Biochemist: The target is a DUF222 domain-containing protein from Mycobacteriales.

Target sequence: MTGIREALHDRYSQELSTMDRAGYEEMLDQRTAELELQVEQAASAMERTLSSQWLQEHPGQAIGYMEKLGLLQTARQSATEQVLAQLWEGASTSTDEEPAQPRTWTERWDSEEATAPTQEIEDLVTTLWPEEATETRFRVLAGDLLQARDEDGEQLPAGPSDPLATTLRELVEARVAAIAEAVDEK

Starting minibinder: MDEIFKKVIRILRELLENTKNKRDRYVLRIALEDLENVKDKDMSDDEKEERLREILEFVNFLFKIGGFR

The predicted pose of the binder on its target:
Amino acid sequence: MTGIREALHDRYSQELSTMDRAGYEEMLDQRTAELELQVEQAASAMERTLSSQWLQEHPGQAIGYMEKLGLLQTARQSATEQVLAQLWEGASTSTDEEPAQPRTWTERWDSEEATAPTQEIEDLVTTLWPEEATETRFRVLAGDLLQARDEDGEQLPAGPSDPLATTLRELVEARVAAIAEAVDEK
Amino acid sequence: MDEIFKKVIRILRELLENTKNKRDRYVLRIALEDLENVKDKDMSDDEKEERLREILEFVNFLFKIGGFR
């Protein structure tokens, strides 16, 4: 809750010098309330989905109160960070002219900045890695990686025999493994 | 097991309809395609349950913004 207002203040603090304090504070309060509503709606949808799934797998058992609280807190925190990341990302894309650097796509594809792949990218994933793309985690992250490279004009693998395809597959597999470890930790 | 997959698929489709973020929609769409394929495959119930759990945990992790507080 309090993090949203502080993030908005960080983004708009330069405008404080150009408007009166009462107007600035009211703008922050209204925008904070709007983002908090978005967070509540997203978190509620996810919590309902996860709770329904749990009850279906354990008929006649109630989800534990502490487990439900944990799911709700996780959903709310994730929704809050996603809303704030989208707000901050808009500001940072105006910060600097983009140099053509490979590092830029490597930072984007495994972050919240990843963009949805085009159909051509999705088709390429299944062409390059037909066995691995049957698994959701690989398929999603591989699409993110190829999309980010294509957006920066970087070379994409020409086919499954291209050594680049092997290199990129290994990057995606490493990220899948890293996520699996993070899910297993408290 | 088929009934559990049908219910989860319905829930994820409803979430997809209420989600505007294009990347989140991409993730949900891929998860739904995987679940549809697994539902029809000749797999043991244990393998199907493992696949279902992996997909739901991955989707939940991505919505939690990469890790815990």

Structural biologist: All the structures and outcomes we discuss are computed predictions, with no experimental confirmation.

Biochemist: What does the first step, R51→E/L62→Y in the binder's helix 3, do?

Structural biologist: Predicted affinity is lower, so the starting design remains our reference, the best so far. R51 grazes the target's T134 and E135, and L62 its V140. Neither replacement keeps a stable contact, and the binder sits differently.

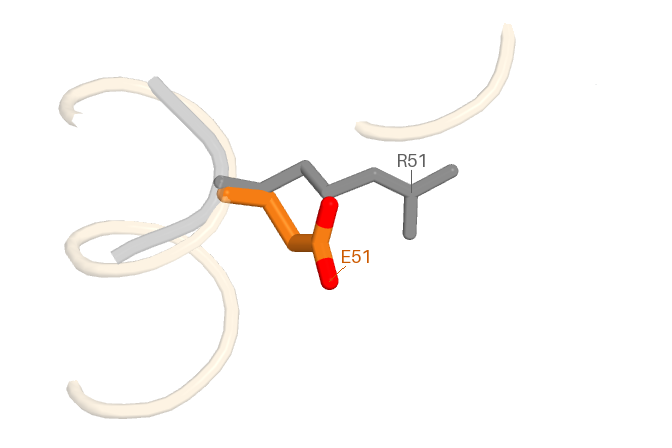
R51→E, with the old side chain gray and the new orange; target residues, blue in close-ups, are too distant to appear here. Dashes in these pictures mark polar contacts in a single prediction; the text counts only contacts that most of the models share.

Biochemist: And V27→W/K64→S?

Structural biologist: It is predicted to bind far worse and is dropped. V27, in helix 2, brushes the target's V140, while K64, in helix 3, rests against its T74 and S78. The variant cannot be placed reliably, so crowding by tryptophan is only a guess.

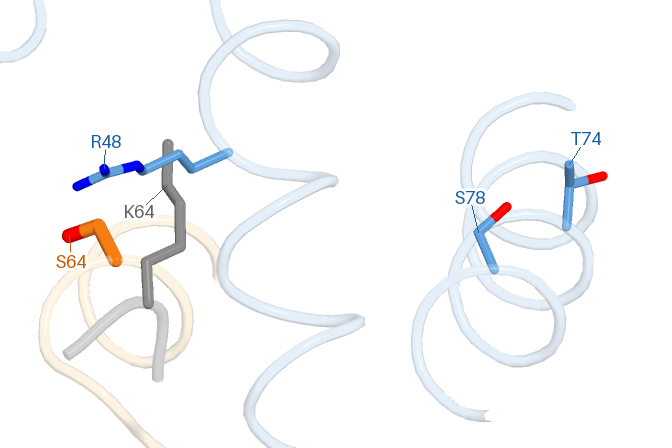
K64→S, with target residues R48, T74 and S78.

Biochemist: What about A31→E/F61→W/K64→Q?

Structural biologist: The predicted effect is strongly negative, and the reference stays. Beforehand, A31 in helix 2 skims the target's T136, F61 covers its I179 and V183, and K64 meets its T74 and S78. Afterwards no dependable arrangement emerges; the added charge or bulk may fit poorly.

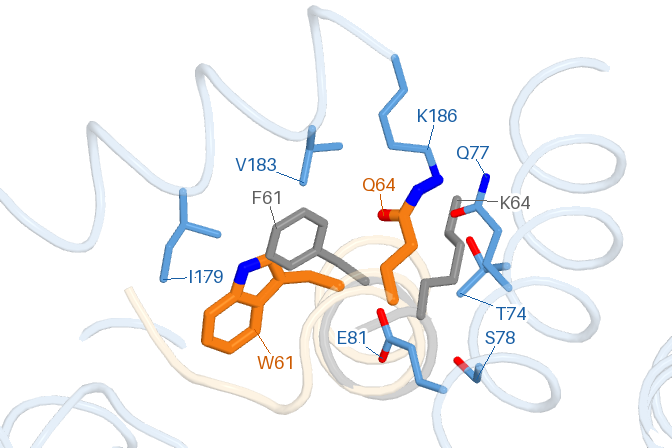
K64→Q and F61→W, with target residues including T74, S78, I179 and V183.

Biochemist: How does R23→K/F61→Y/K64→R fare?

Structural biologist: Predicted affinity is higher, making this the reference. In helix 2, K23 keeps arginine's salt bridge to the target's D144 and leans on its A116 instead of A114. Y61 retains the target's I179 and V183 and adds A182, a nonpolar patch suited to a ring. R64 leaves the target's T74 and S78 for its K186, despite their like charges. The binder also shifts, and no single edit can take credit.

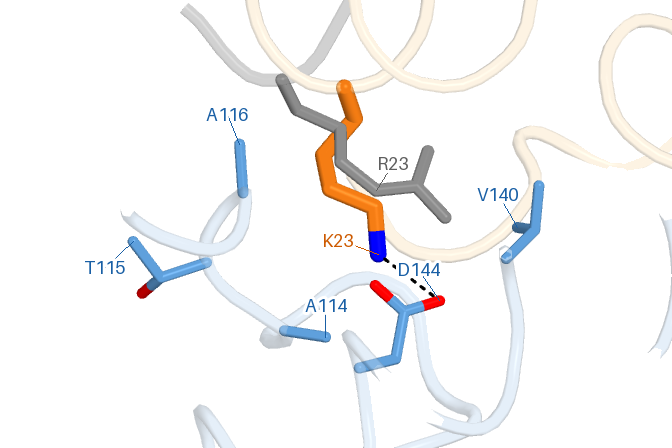
R23→K, with target residues including A114, A116 and D144.

Biochemist: What happens with F58→D/F68→W?

Structural biologist: It is predicted to be very harmful and is discarded. The variant has no trustworthy placement. F68, in a loop, has no regular partner, but F58 in helix 3 nestles among the target's T136, R137, V140, L141 and I179. Putting a charge into that largely hydrophobic site is the likelier cause.

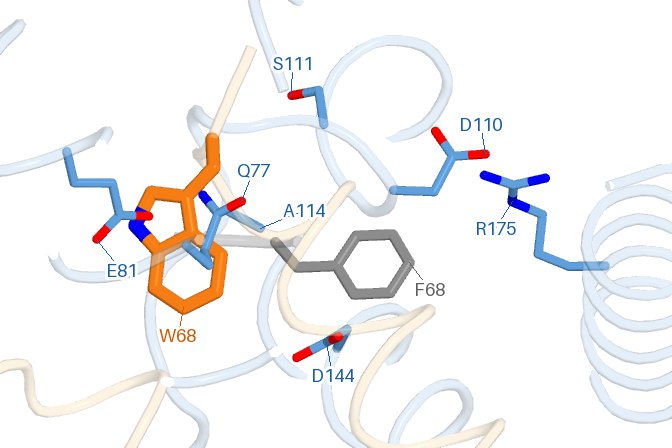
F68→W overlaid on the earlier pose, with target residues including D110, S111 and R175.

Biochemist: And K22→G/D34→P, in helix 2?

Structural biologist: That is predicted to bind worse, so neither is kept. Position 22 grazes the target's A116 either way, but proline loses D34's hydrogen bonds to the target's T136, and the binder docks differently. Both new residues also tend to destabilize helices.

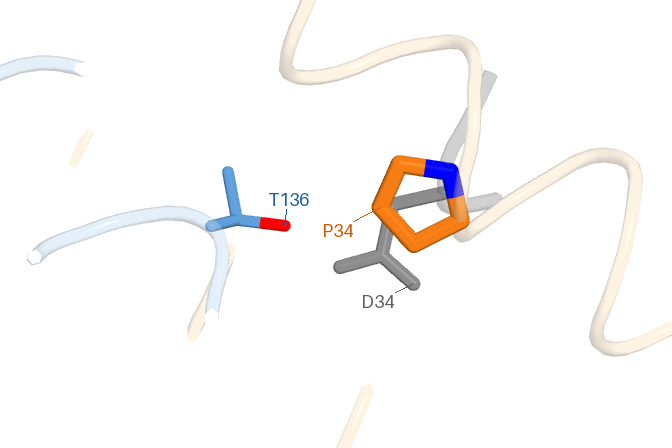
D34→P beside the target's T136.

Biochemist: What does V8→L/R69→S do?

Structural biologist: Its predicted effect is negative; the reference holds. Position 8, in helix 1, has no lasting target contact with either side chain. Serine loses the terminal R69's faint touches on the target's E112, E113 and A114, and the binder shifts. These contacts explain little.

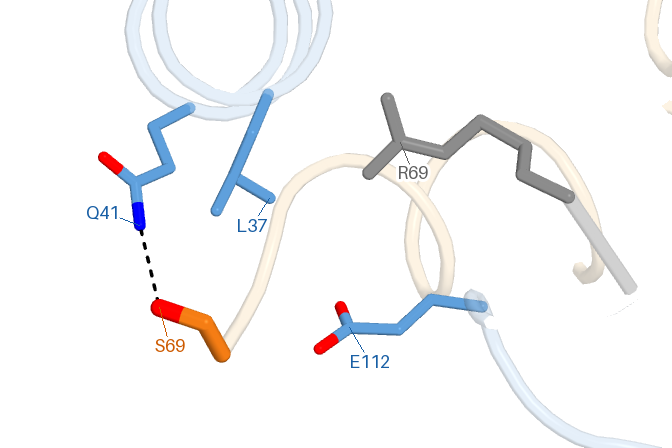
R69→S, with target residues L37, Q41 and E112.

Biochemist: How about Y26→L/G67→Q?

Structural biologist: Predicted affinity is about the same, so neither is adopted. Y26, in helix 2, lies against the target's P117, E122 and V140 and hydrogen-bonds to its R139 and V140 backbone; leucine keeps only P117. Possibly in compensation, the binder shifts, its previously unengaged loop position 67 reaches the target's S111 and E122, and its V27 settles onto the target's V140.

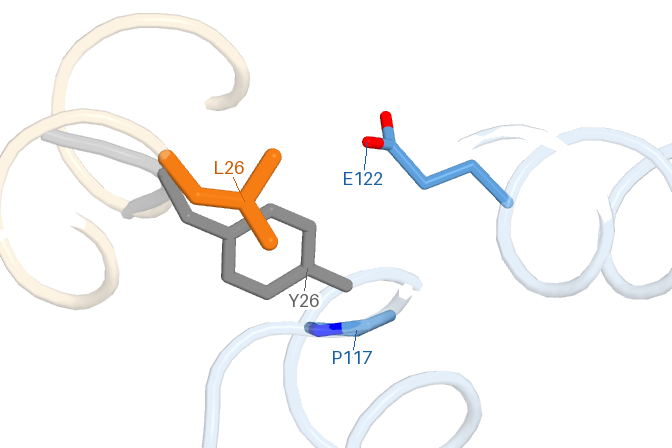
Y26→L, with target residues P117 and E122.

Biochemist: What comes of I11→V/E54→N?

Structural biologist: It is predicted to bind better and becomes the reference. As the binder shifts, position 11 in helix 1 moves from the target's W54 to its T49 and L50. In helix 3, N54 gives up a salt bridge to the target's R137 but still rests against it. Being neutral, it also escapes repulsion from the target's E135, which may contribute.

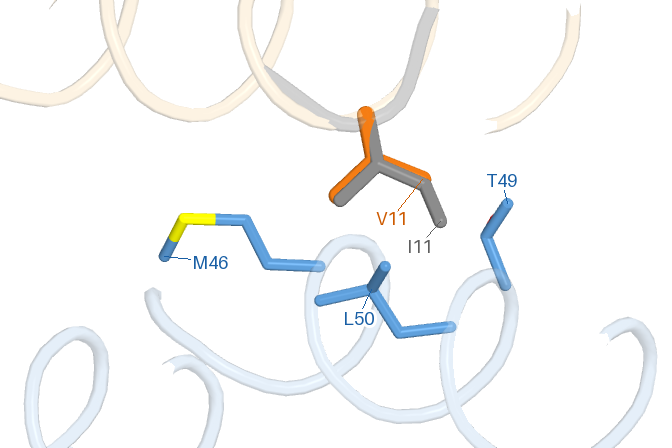
I11→V, with target residues M46, T49 and L50.

Biochemist: And E14→R/Y26→F?

Structural biologist: The predicted effect is positive, and both carry forward. E14 only brushes the target's T49, whereas R14 forms a salt bridge with its E36. F26 loses tyrosine's hydrogen bonds but still meets the target's P117, E122 and V140. The pose adjusts, bringing binder I4 onto target L72 and binder V11 onto target E36 and L37, so better seating of helix 1 may matter.

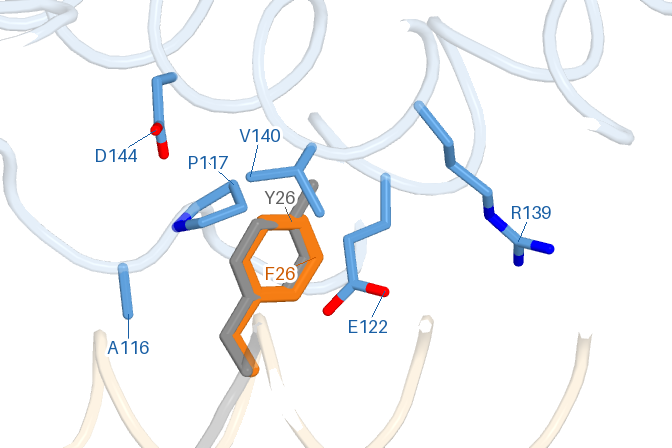
Y26→F, with target residues including P117, E122 and V140.

Biochemist: What about F26→Y/V27→T/I30→V, all in helix 2?

Structural biologist: Predicted affinity is lower, leaving the reference unchanged. Tyrosine regains a hydrogen bond to the target's R139 backbone, position 27 still skims its V140, and V30 keeps isoleucine's contacts with its T136, R139 and V140. The contacts don't explain the decline.

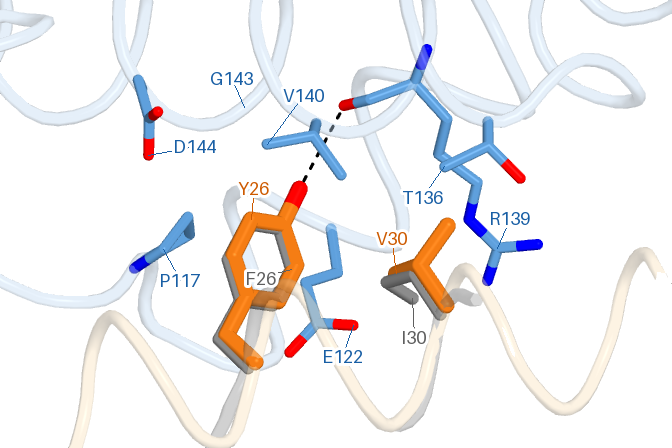
F26→Y and I30→V, with target residues including T136, R139 and V140.

Biochemist: How does V27→T/L62→M compare?

Structural biologist: It is predicted to be harmful and is set aside. T27 presses closer to the target's V140, while position 62 trades a light touch there for one on its D144. Binder F68 also loses its contact with target E34. Threonine's hydroxyl may suit nonpolar V140 poorly, which would fit the previous step too.

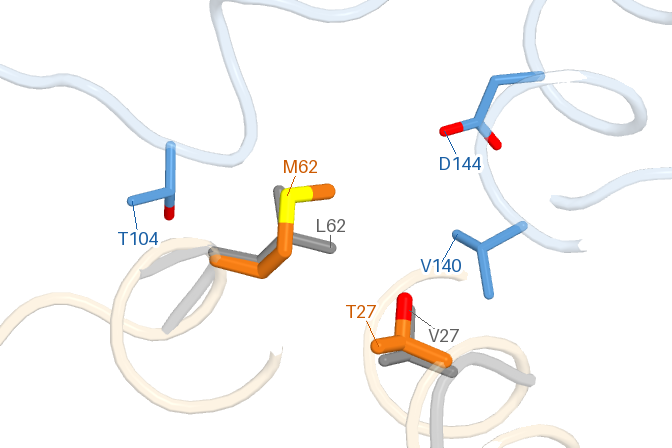
L62→M and V27→T, with target residues T104, V140 and D144.

Biochemist: And K22→L/D34→E?

Structural biologist: It is predicted to be harmless but no better, so the reference stands. Position 22 still grazes the target's A116, and glutamate preserves aspartate's hydrogen bonds to its T136, suggesting either carboxylate serves. Some packing elsewhere is lost without evident cost.

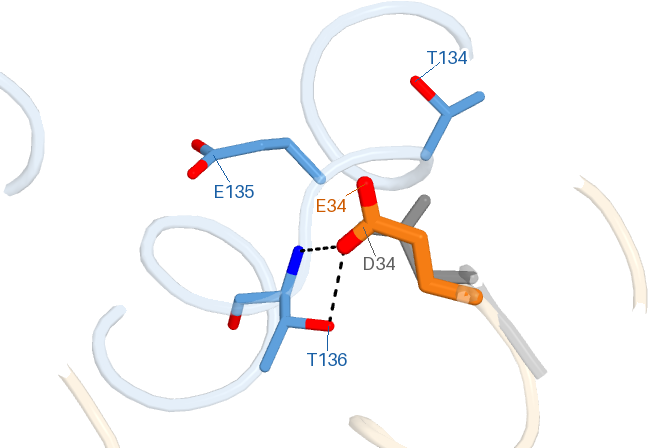
D34→E, with target residues T134, E135 and T136.

Biochemist: What does K7→T/F26→S give?

Structural biologist: Lower predicted affinity, so neither stays. In helix 1, T7 touches the target's E40 but lacks lysine's salt bridge to it. S26 hydrogen-bonds to the target's E122 but surrenders the ring's packing against P117 and V140. Either loss could be responsible.

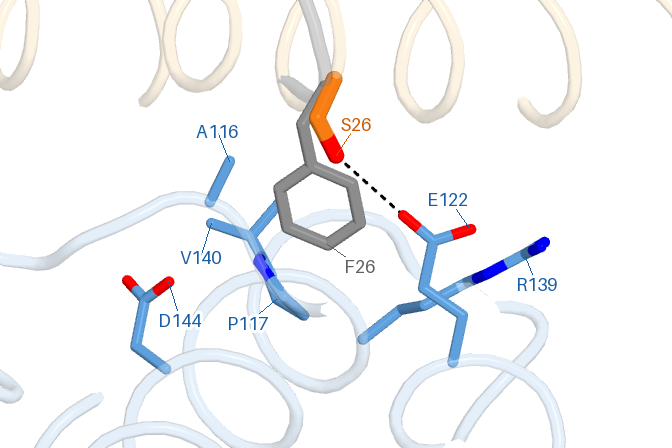
F26→S, with target residues including P117, E122 and V140.

Biochemist: How about F26→Y/R64→G/G66→P?

Structural biologist: It is predicted to bind worse and is not retained. Y26 again bonds to the target's R139 backbone, but positions 64 and 66 no longer approach its K186 and E112. The binder shifts and sheds packing elsewhere; glycine and proline may unsettle the end of helix 3.

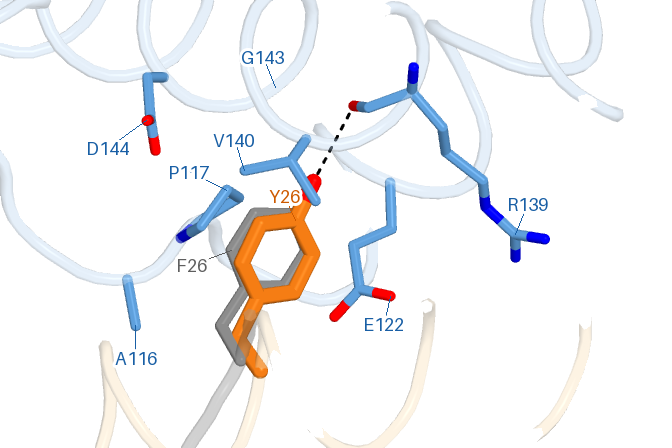
F26→Y, with target residues including P117, R139 and V140.

Biochemist: What happens with E17→K/F26→Y/I30→V?

Structural biologist: The predicted effect is negative, and the reference remains. Position 17, in helix 1, stays clear of the target, V30 keeps isoleucine's partners, and Y26 adds its backbone bond. Binder K23 loses packing against target D144, and binder R29 nears the like-charged target R139. Both steps combining Y26 with V30 decline, casting suspicion on those edits without separating them.

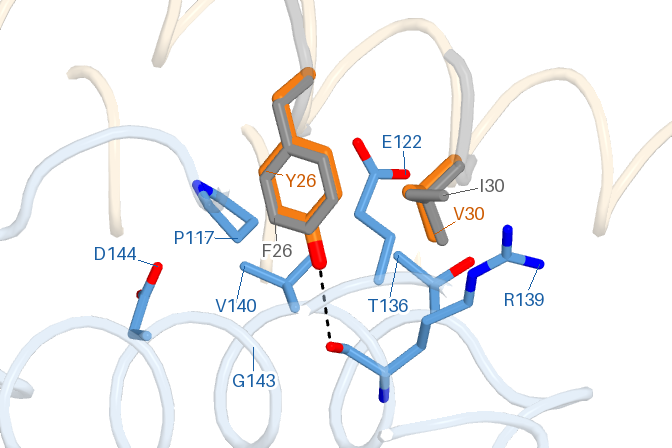
F26→Y and I30→V, with target residues including E122, R139 and D144.

Biochemist: And N18→R/I55→S?

Structural biologist: Predicted affinity is essentially unchanged, so neither is carried forward. In helix 1, R18 keeps asparagine's contacts with the target's D29 and Q30 and adds a salt bridge to D29. In helix 3, S55 turns a glancing contact with the target's T136 into a hydrogen bond. Such bonds may merely repay the cost of displacing water.

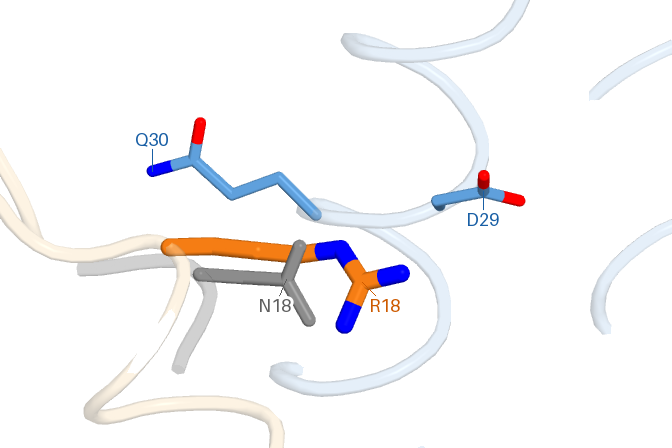
N18→R, with target residues D29 and Q30.

Biochemist: Which design is best overall?

Structural biologist: The one carrying I11→V/E14→R/R23→K/Y26→F/E54→N/F61→Y/K64→R. It is predicted to bind far better than the start, with a confidently modelled interface.

Its sequence: MDEIFKKVIRVLRRLLENTKNKKDRFVLRIALEDLENVKDKDMSDDEKEERLRNILEFVNYLFRIGGFR

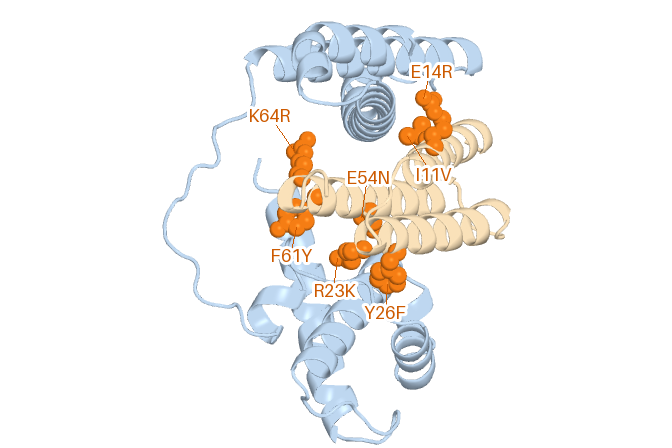
The final complex, with the target pale blue, the binder pale orange and changed side chains as orange spheres.

Biochemist: What does this target want from a binder?

Structural biologist: The predictions favor a hydrophobic center: binder F26, I30 and F58 around the target's V140, and an aromatic residue at 61 against its I179 and V183. Nonpolar binder residues 11, 12, 56 and 59 cover a second patch around the target's L37.

Around these, they favor complementary charges: positive side chains at binder positions 7, 14, 20, 23 and 29 for the target's E40, E36, E26, D144 and E122, respectively, and a negative one at 33 for its R139. A carboxylate at 34 hydrogen-bonds to the target's T136, and neutral asparagine at 54 fits beside its R137.

Because the edits come in groups, individual preferences remain inferences. Still, the predictions argue against charge at binder position 58, tryptophan at 27 or 61, threonine at 27, proline within helices, and trading F26 for serine or tyrosine. Extra hydrogen bonds alone do not ensure higher predicted affinity.